Biochemist: The target is a nucleotidyltransferase domain from Coriobacteriia: MNHLRLIDILDSNLELFSQFDHVYLFGSALSASGLSAGSDIDLLLLYSKYSDQLVSGCEQISQKLGNETGRVVDLTVLGIDEERHVGFLDRISPHYRKIK

The starting nanobody, numbered sequentially along its chain, is: QVQLVESGGGLVQAGDSLRLSCAASGRLYALSYMGWFRQALGKEREFVAVIRWSDGSTYYTDSVKGRFTISRDNAKNTVYLQMNSLKPEDTAVYYCARGHTYGRSGYSREDLYDYWGQGTQVTVSS

Structural biologist: All structures and binding effects here, however plausible, are computed rather than measured.

Biochemist: What does S105→V in the binder's CDR3 loop do?

Structural biologist: It is predicted to weaken binding. Serine hydrogen-bonds to the target's D40 and D74, while the valine candidate has no reliable modelled placement. Losing a hydroxyl beside those acids may be the cost. The starting design remains the current lead.

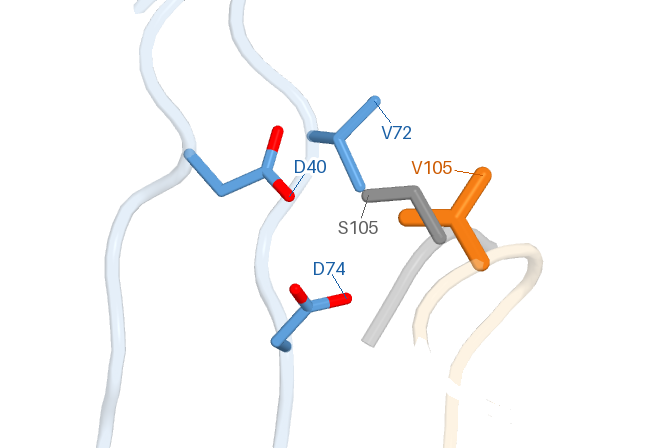
S105→V is shown by target D40, V72 and D74, with the old side chain gray, the new one orange and target residues blue. In every panel, a dashed line is a polar contact in that particular model; a bond that most other predictions lack is treated as absent in the text.

Biochemist: And L31→I, in CDR1?

Structural biologist: The prediction is essentially level, so leucine stays. It rests against the target's Y50, L54, V55 and V77. Isoleucine's contacts are uncertain, but its similar size and greasiness may suit that hydrophobic patch about equally well.

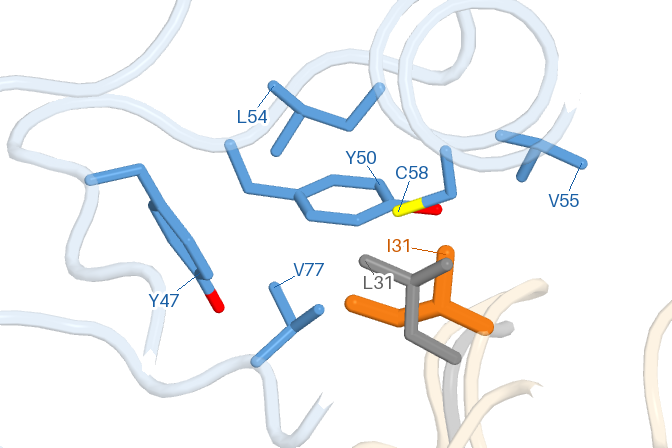
L31→I is shown among target Y50, L54, V55 and V77.

Biochemist: What about L31→F together with G106→N in CDR3?

Structural biologist: This candidate comes out ahead in the prediction and becomes the current lead. Phenylalanine keeps leucine's partners and also reaches the target's Y47 and C58. Asparagine lies against target D74, replacing glycine's backbone hydrogen bond, and binder H100 gains contact with target E82. The larger ring plausibly fills the hydrophobic patch better, but I can't credit either mutation alone.

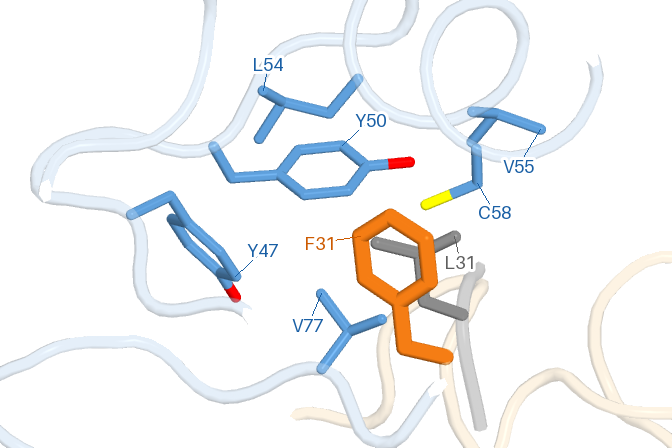
L31→F is shown with target Y47, Y50, L54, V55, C58 and V77.

Biochemist: How does F31→E with S105→R fare?

Structural biologist: Predicted binding weakens sharply. The ring on the hydrophobic patch is gone, as is the serine that hydrogen-bonds to target D74, and neither replacement can be placed with confidence. I suspect a charge is poorly tolerated on that patch, though the arginine may contribute.

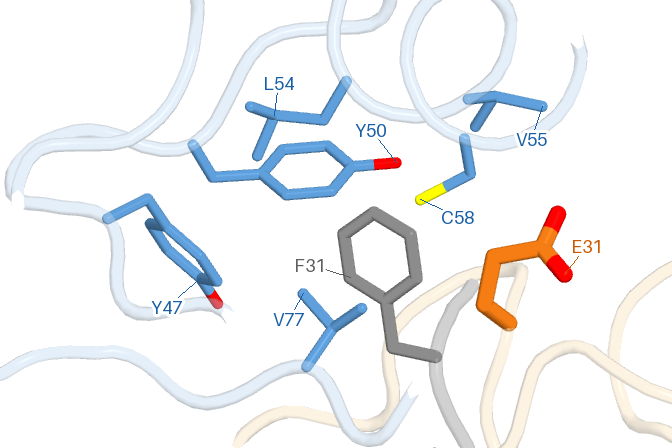
F31→E appears beside target Y47, Y50, V55 and V77.

Biochemist: What happens with Y102→V and Y115→N, both in CDR3?

Structural biologist: They fall far behind the current lead in the prediction. Binder Y102 lies against the target's V55, C58 and E59, hydrogen-bonds to E59 and pairs its backbone with L75. Binder Y115 covers target H85 and V86. There is no dependable structure for the candidate, but the smaller side chains probably cannot cover the same surfaces.

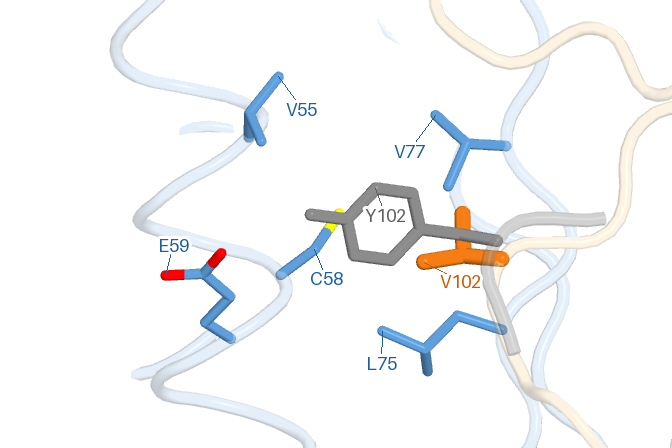
Y102→V is shown near target V55, C58, E59 and L75.

Biochemist: And R98→N, at the base of CDR3?

Structural biologist: That is predicted to weaken binding. Arginine forms a salt bridge with target E82, whereas the shorter, neutral asparagine finds no lasting partner. The binder's H100, Y102 and Y115 also lose some packing. A new salt bridge from binder R104 to target E59 apparently doesn't compensate.

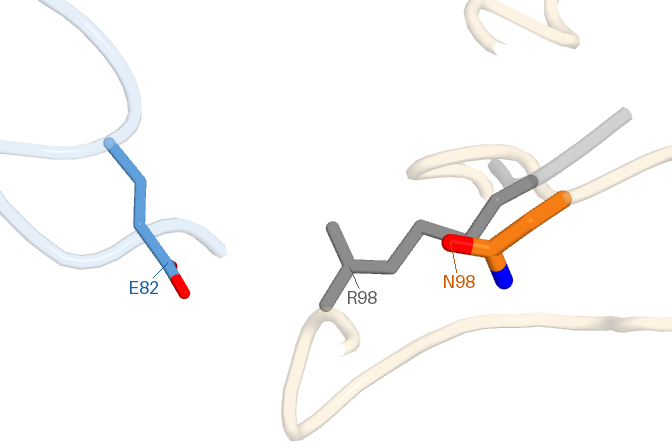
R98→N is shown with target E82.

Biochemist: What does D114→L do in CDR3?

Structural biologist: It is predicted to strengthen binding, and joins F31 and N106 in the current lead. Aspartate touches target V86 and forms a salt bridge with R91. Leucine gives up that bridge and nestles against the target's L78, V86 and F88, suggesting that covering this nonpolar cluster is worth more than the charge pair. Elsewhere, binder R27, T101 and L112 gain contact with target Y50, D74 and F26, respectively, while binder F31 loses target Y47, L54 and C58.

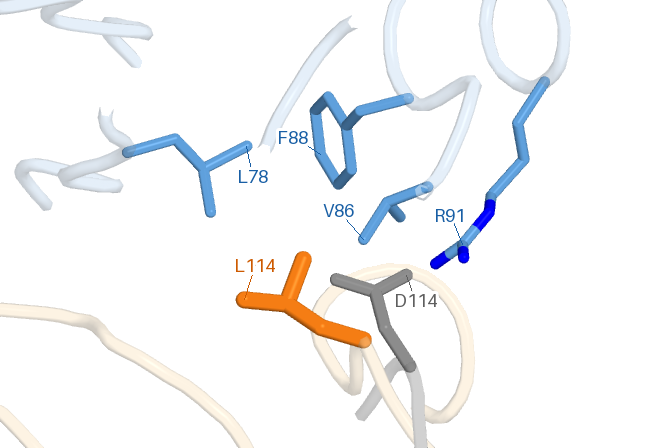
D114→L is shown among target L78, V86, F88 and R91.

Biochemist: How about H100→F with L112→I, in the same loop?

Structural biologist: The pair comes out far behind in the prediction. Phenylalanine keeps histidine's backbone hydrogen bond to target V77 and adds packing against L78 and E82, but isoleucine loses leucine's hold on target F26. Binder F31 regains its earlier partners, while R27 and T101 lose their new contacts and Y113 loses a backbone hydrogen bond to target R91. Either mutation could be responsible.

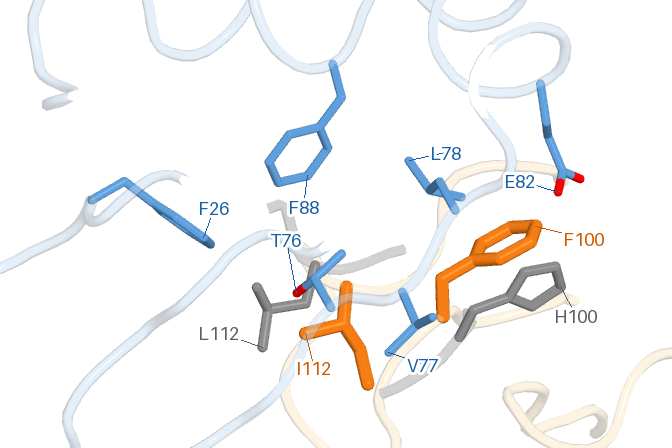
H100→F and L112→I appear with target F26, V77, L78 and E82.

Biochemist: And R109→I combined with L114→H?

Structural biologist: Binding is expected to be much weaker. In the current lead, these CDR3 residues supply a salt bridge to target D42 and cover the cluster around target V86, respectively. The candidate's arrangement is uncertain, but isoleucine cannot form that bridge, and the more polar histidine may suit the cluster poorly.

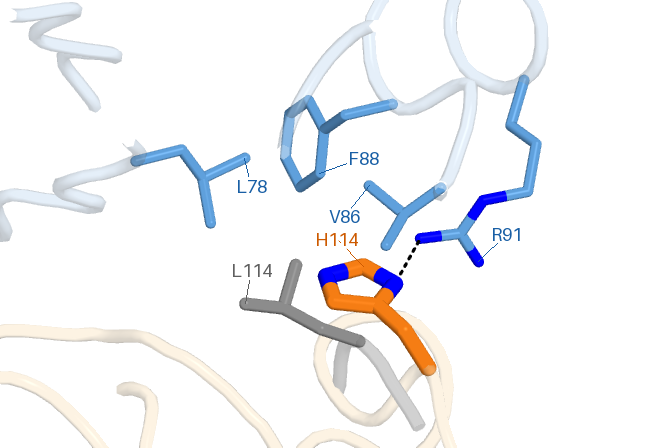
L114→H is shown beside target L78, V86, F88 and R91.

Biochemist: What about Y29→F in CDR1?

Structural biologist: It is predicted to weaken binding greatly. Tyrosine leans on target Y50, while phenylalanine makes no persistent contact, and binder R27 and T101 lose their packing too. Only a hydroxyl is removed, and it has no modelled hydrogen bond to the target, so the size of the effect is hard to explain.

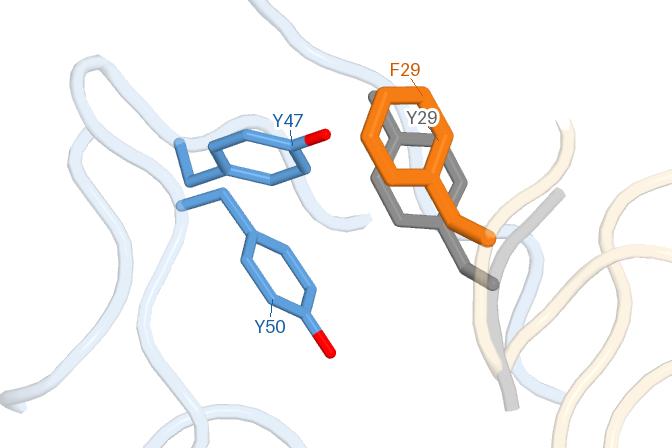
Y29→F is shown near target Y47 and Y50.

Biochemist: And next door, L28→I?

Structural biologist: The prediction puts it far behind. Neither side chain stays in contact with the target, so direct contacts don't explain it. Isoleucine branches closer to the backbone and might reshape CDR1, which would fit binder R27 slipping off target Y50.

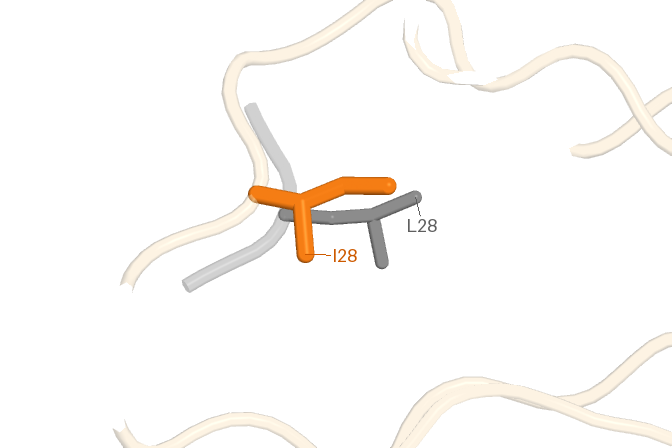
L28→I is shown with no target residue close enough to draw.

Biochemist: How does L114→R do?

Structural biologist: Modelled binding is much weaker. Leucine's fit against target L78, V86 and F88 gives way to an arrangement too uncertain to interpret. A long, positive side chain is probably a poor match for a nonpolar cluster beside the target's own R91.

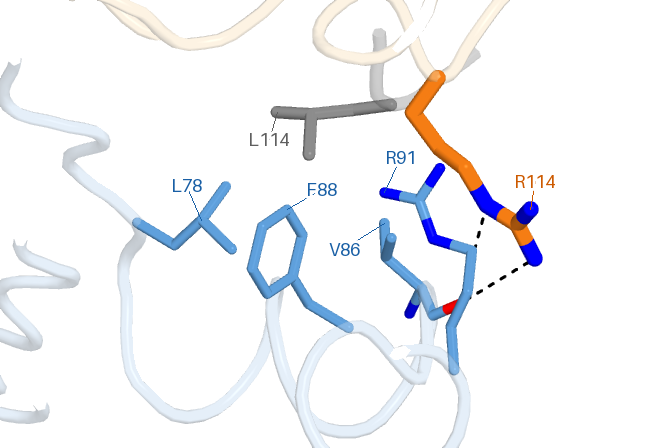
L114→R appears with target L78, V86, F88 and R91.

Biochemist: What about A30→L in CDR1 with L114→N?

Structural biologist: This candidate trails the current lead by a wide margin in the prediction. Binder position 30 touches target V55 either way. Asparagine keeps target V86 and hydrogen-bonds to R91, but leaves L78 and F88. That fits a preference for a hydrophobic residue at 114, although the added bulk at 30 may also matter.

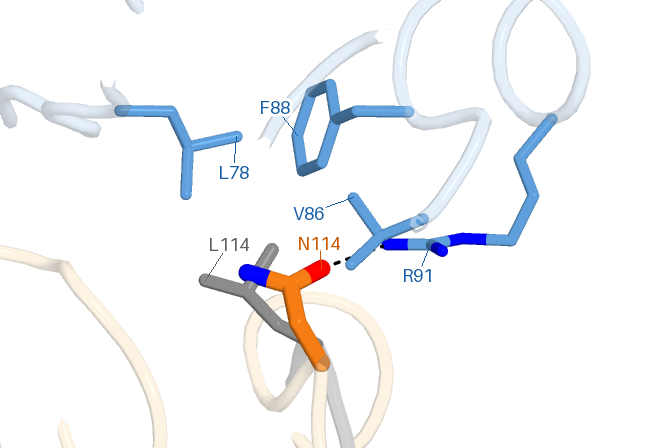
L114→N is shown among target L78, V86, F88 and R91.

Biochemist: And Y29→F paired with A30→R?

Structural biologist: Together they are predicted to weaken binding substantially. Here position 29 stays against target Y50 and position 30 against target V55, yet binder R27 and T101 again lose their packing. Since Y29→F alone also falls far behind, I can't say that arginine adds any harm.

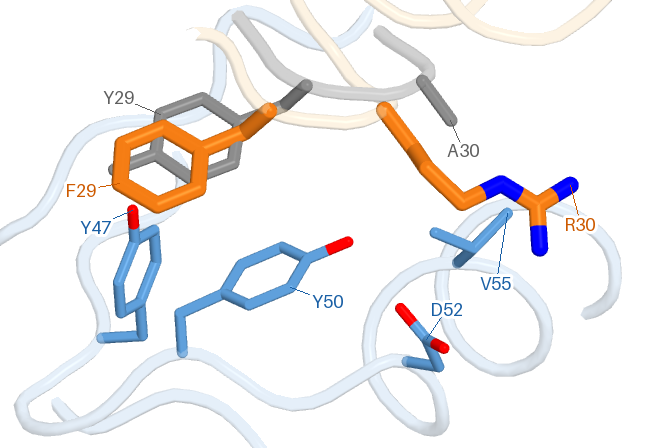
Y29→F and A30→R are shown with target Y47, Y50, D52 and V55.

Biochemist: What happens with F31→L and S105→G?

Structural biologist: They come out far behind in the prediction. Phenylalanine touches target Y50 and V77, whereas leucine touches V55 and V77. Serine only grazes target D74, and glycine just brushes D40. Binder L114 also loses target V86. The result fits a preference for the ring at 31, but glycine could also loosen CDR3.

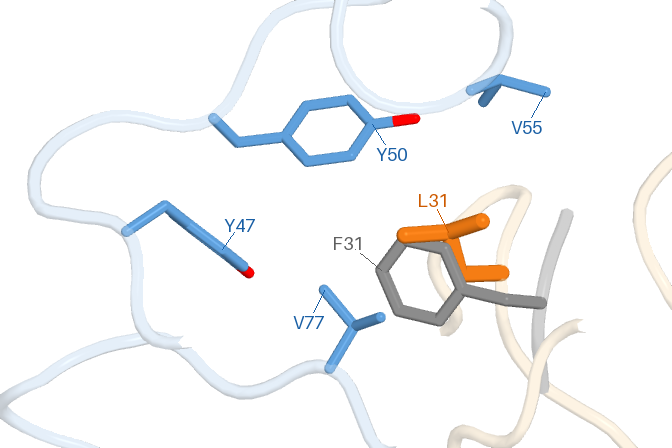
F31→L appears beside target Y47, Y50, V55 and V77.

Biochemist: What does S105→V do on the current lead?

Structural biologist: Predicted binding is about unchanged, so serine is kept. Both side chains merely skim target D74. Binder T101 gains contacts with target L75 and T76, while binder D111 loses its backbone bond to target R91. Serine no longer makes the hydrogen bonds it has in the starting design, which may be why the same mutation is now tolerated.

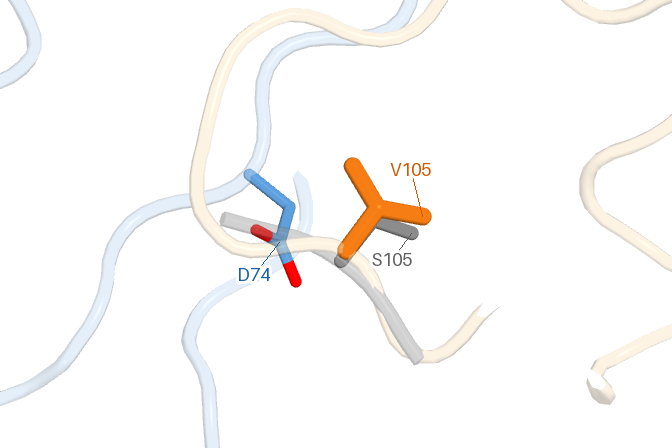
S105→V is shown next to target D74.

Biochemist: And L112→F?

Structural biologist: That weakens binding considerably in the prediction. Leucine sits against target F26, whereas phenylalanine makes only glancing contact with target D42 and T76. The salt bridge from binder R109 to D42 also disappears. Isoleucine loses F26 as well, so shape seems to matter here beyond hydrophobicity.

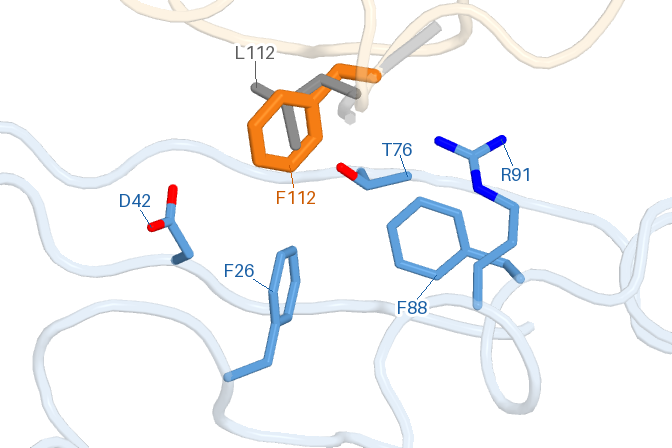
L112→F is shown near target F26, D42 and T76.

Biochemist: How about H100→Y?

Structural biologist: It lands far behind in the prediction. Tyrosine preserves the backbone bond to target V77, lies against L78 and E82, and hydrogen-bonds to E82. However, binder Y115 loses its own bond to E82, and binder Y113 and R27 lose their links to target R91 and Y50. As with phenylalanine here, a larger ring may gain local contacts at its neighbours' expense.

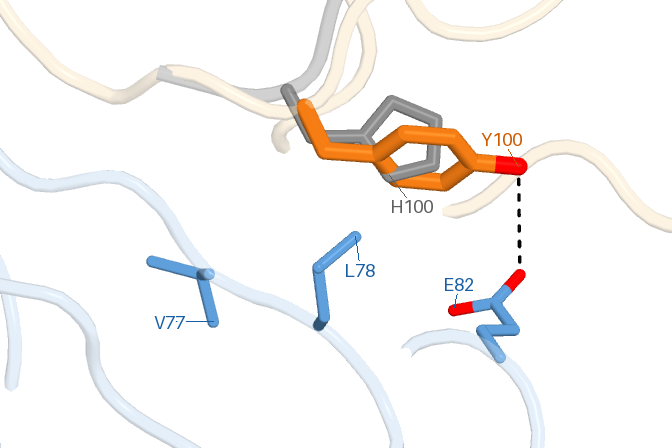
H100→Y is shown with target V77, L78 and E82.

Biochemist: What does D111→L do in CDR3?

Structural biologist: It is predicted to strengthen binding and is carried into the current lead. The backbone hydrogen bond to target R91 survives, and leucine adds packing against R91 and I92. It probably suits the hydrocarbon stretch of that arginine and the neighbouring isoleucine better than aspartate does.

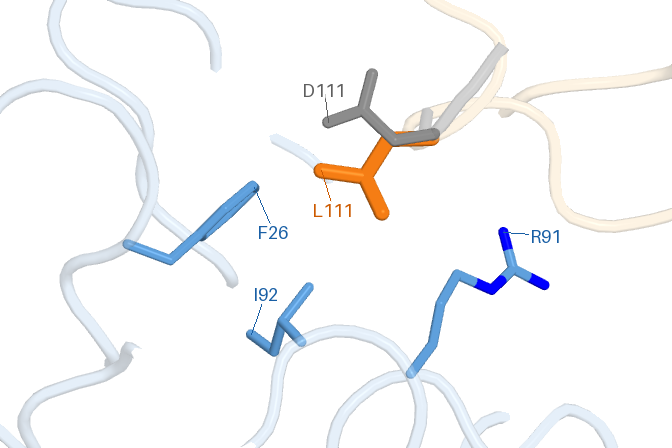
D111→L appears beside target F26, R91 and I92.

Biochemist: Which design is best overall?

Structural biologist: The one carrying L31→F, G106→N, D111→L and D114→L. It comes out far ahead of the start in the prediction, with a confidently modelled interface. Its sequence is: QVQLVESGGGLVQAGDSLRLSCAASGRLYAFSYMGWFRQALGKEREFVAVIRWSDGSTYYTDSVKGRFTISRDNAKNTVYLQMNSLKPEDTAVYYCARGHTYGRSNYSRELLYLYWGQGTQVTVSS

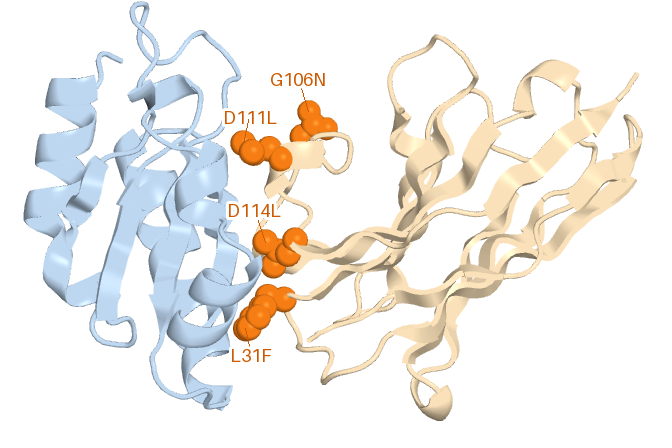
The whole complex is shown with the target pale blue, the binder pale orange and side chains that differ from the start as orange spheres.

Biochemist: So what does this target want from a binder?

Structural biologist: The predictions favor a CDR3 whose backbone pairs with target V77 and L75 through binder H100 and Y102, with well-fitted hydrophobic side chains further along. The clearest evidence is for leucine at 114, against target L78, V86 and F88, and at 111, against target R91 and I92. They also favor keeping leucine at 112 against target F26.

In CDR1, they favor L28, Y29 beside target Y50, and probably phenylalanine at 31 on the patch formed by target Y50, V55 and V77. The binder's Y102 and Y115, and R109 with its salt bridge to target D42, look worth keeping, though each is changed only alongside another mutation. Arginine is preferred to asparagine at 98, even though its bridge to target E82 is not a steady feature of the final model.

The predictions argue against charged or polar residues at 114, probably against charge at 31, and against larger rings at 100 or 112. An added contact appears to help most when the surrounding interface can accommodate it.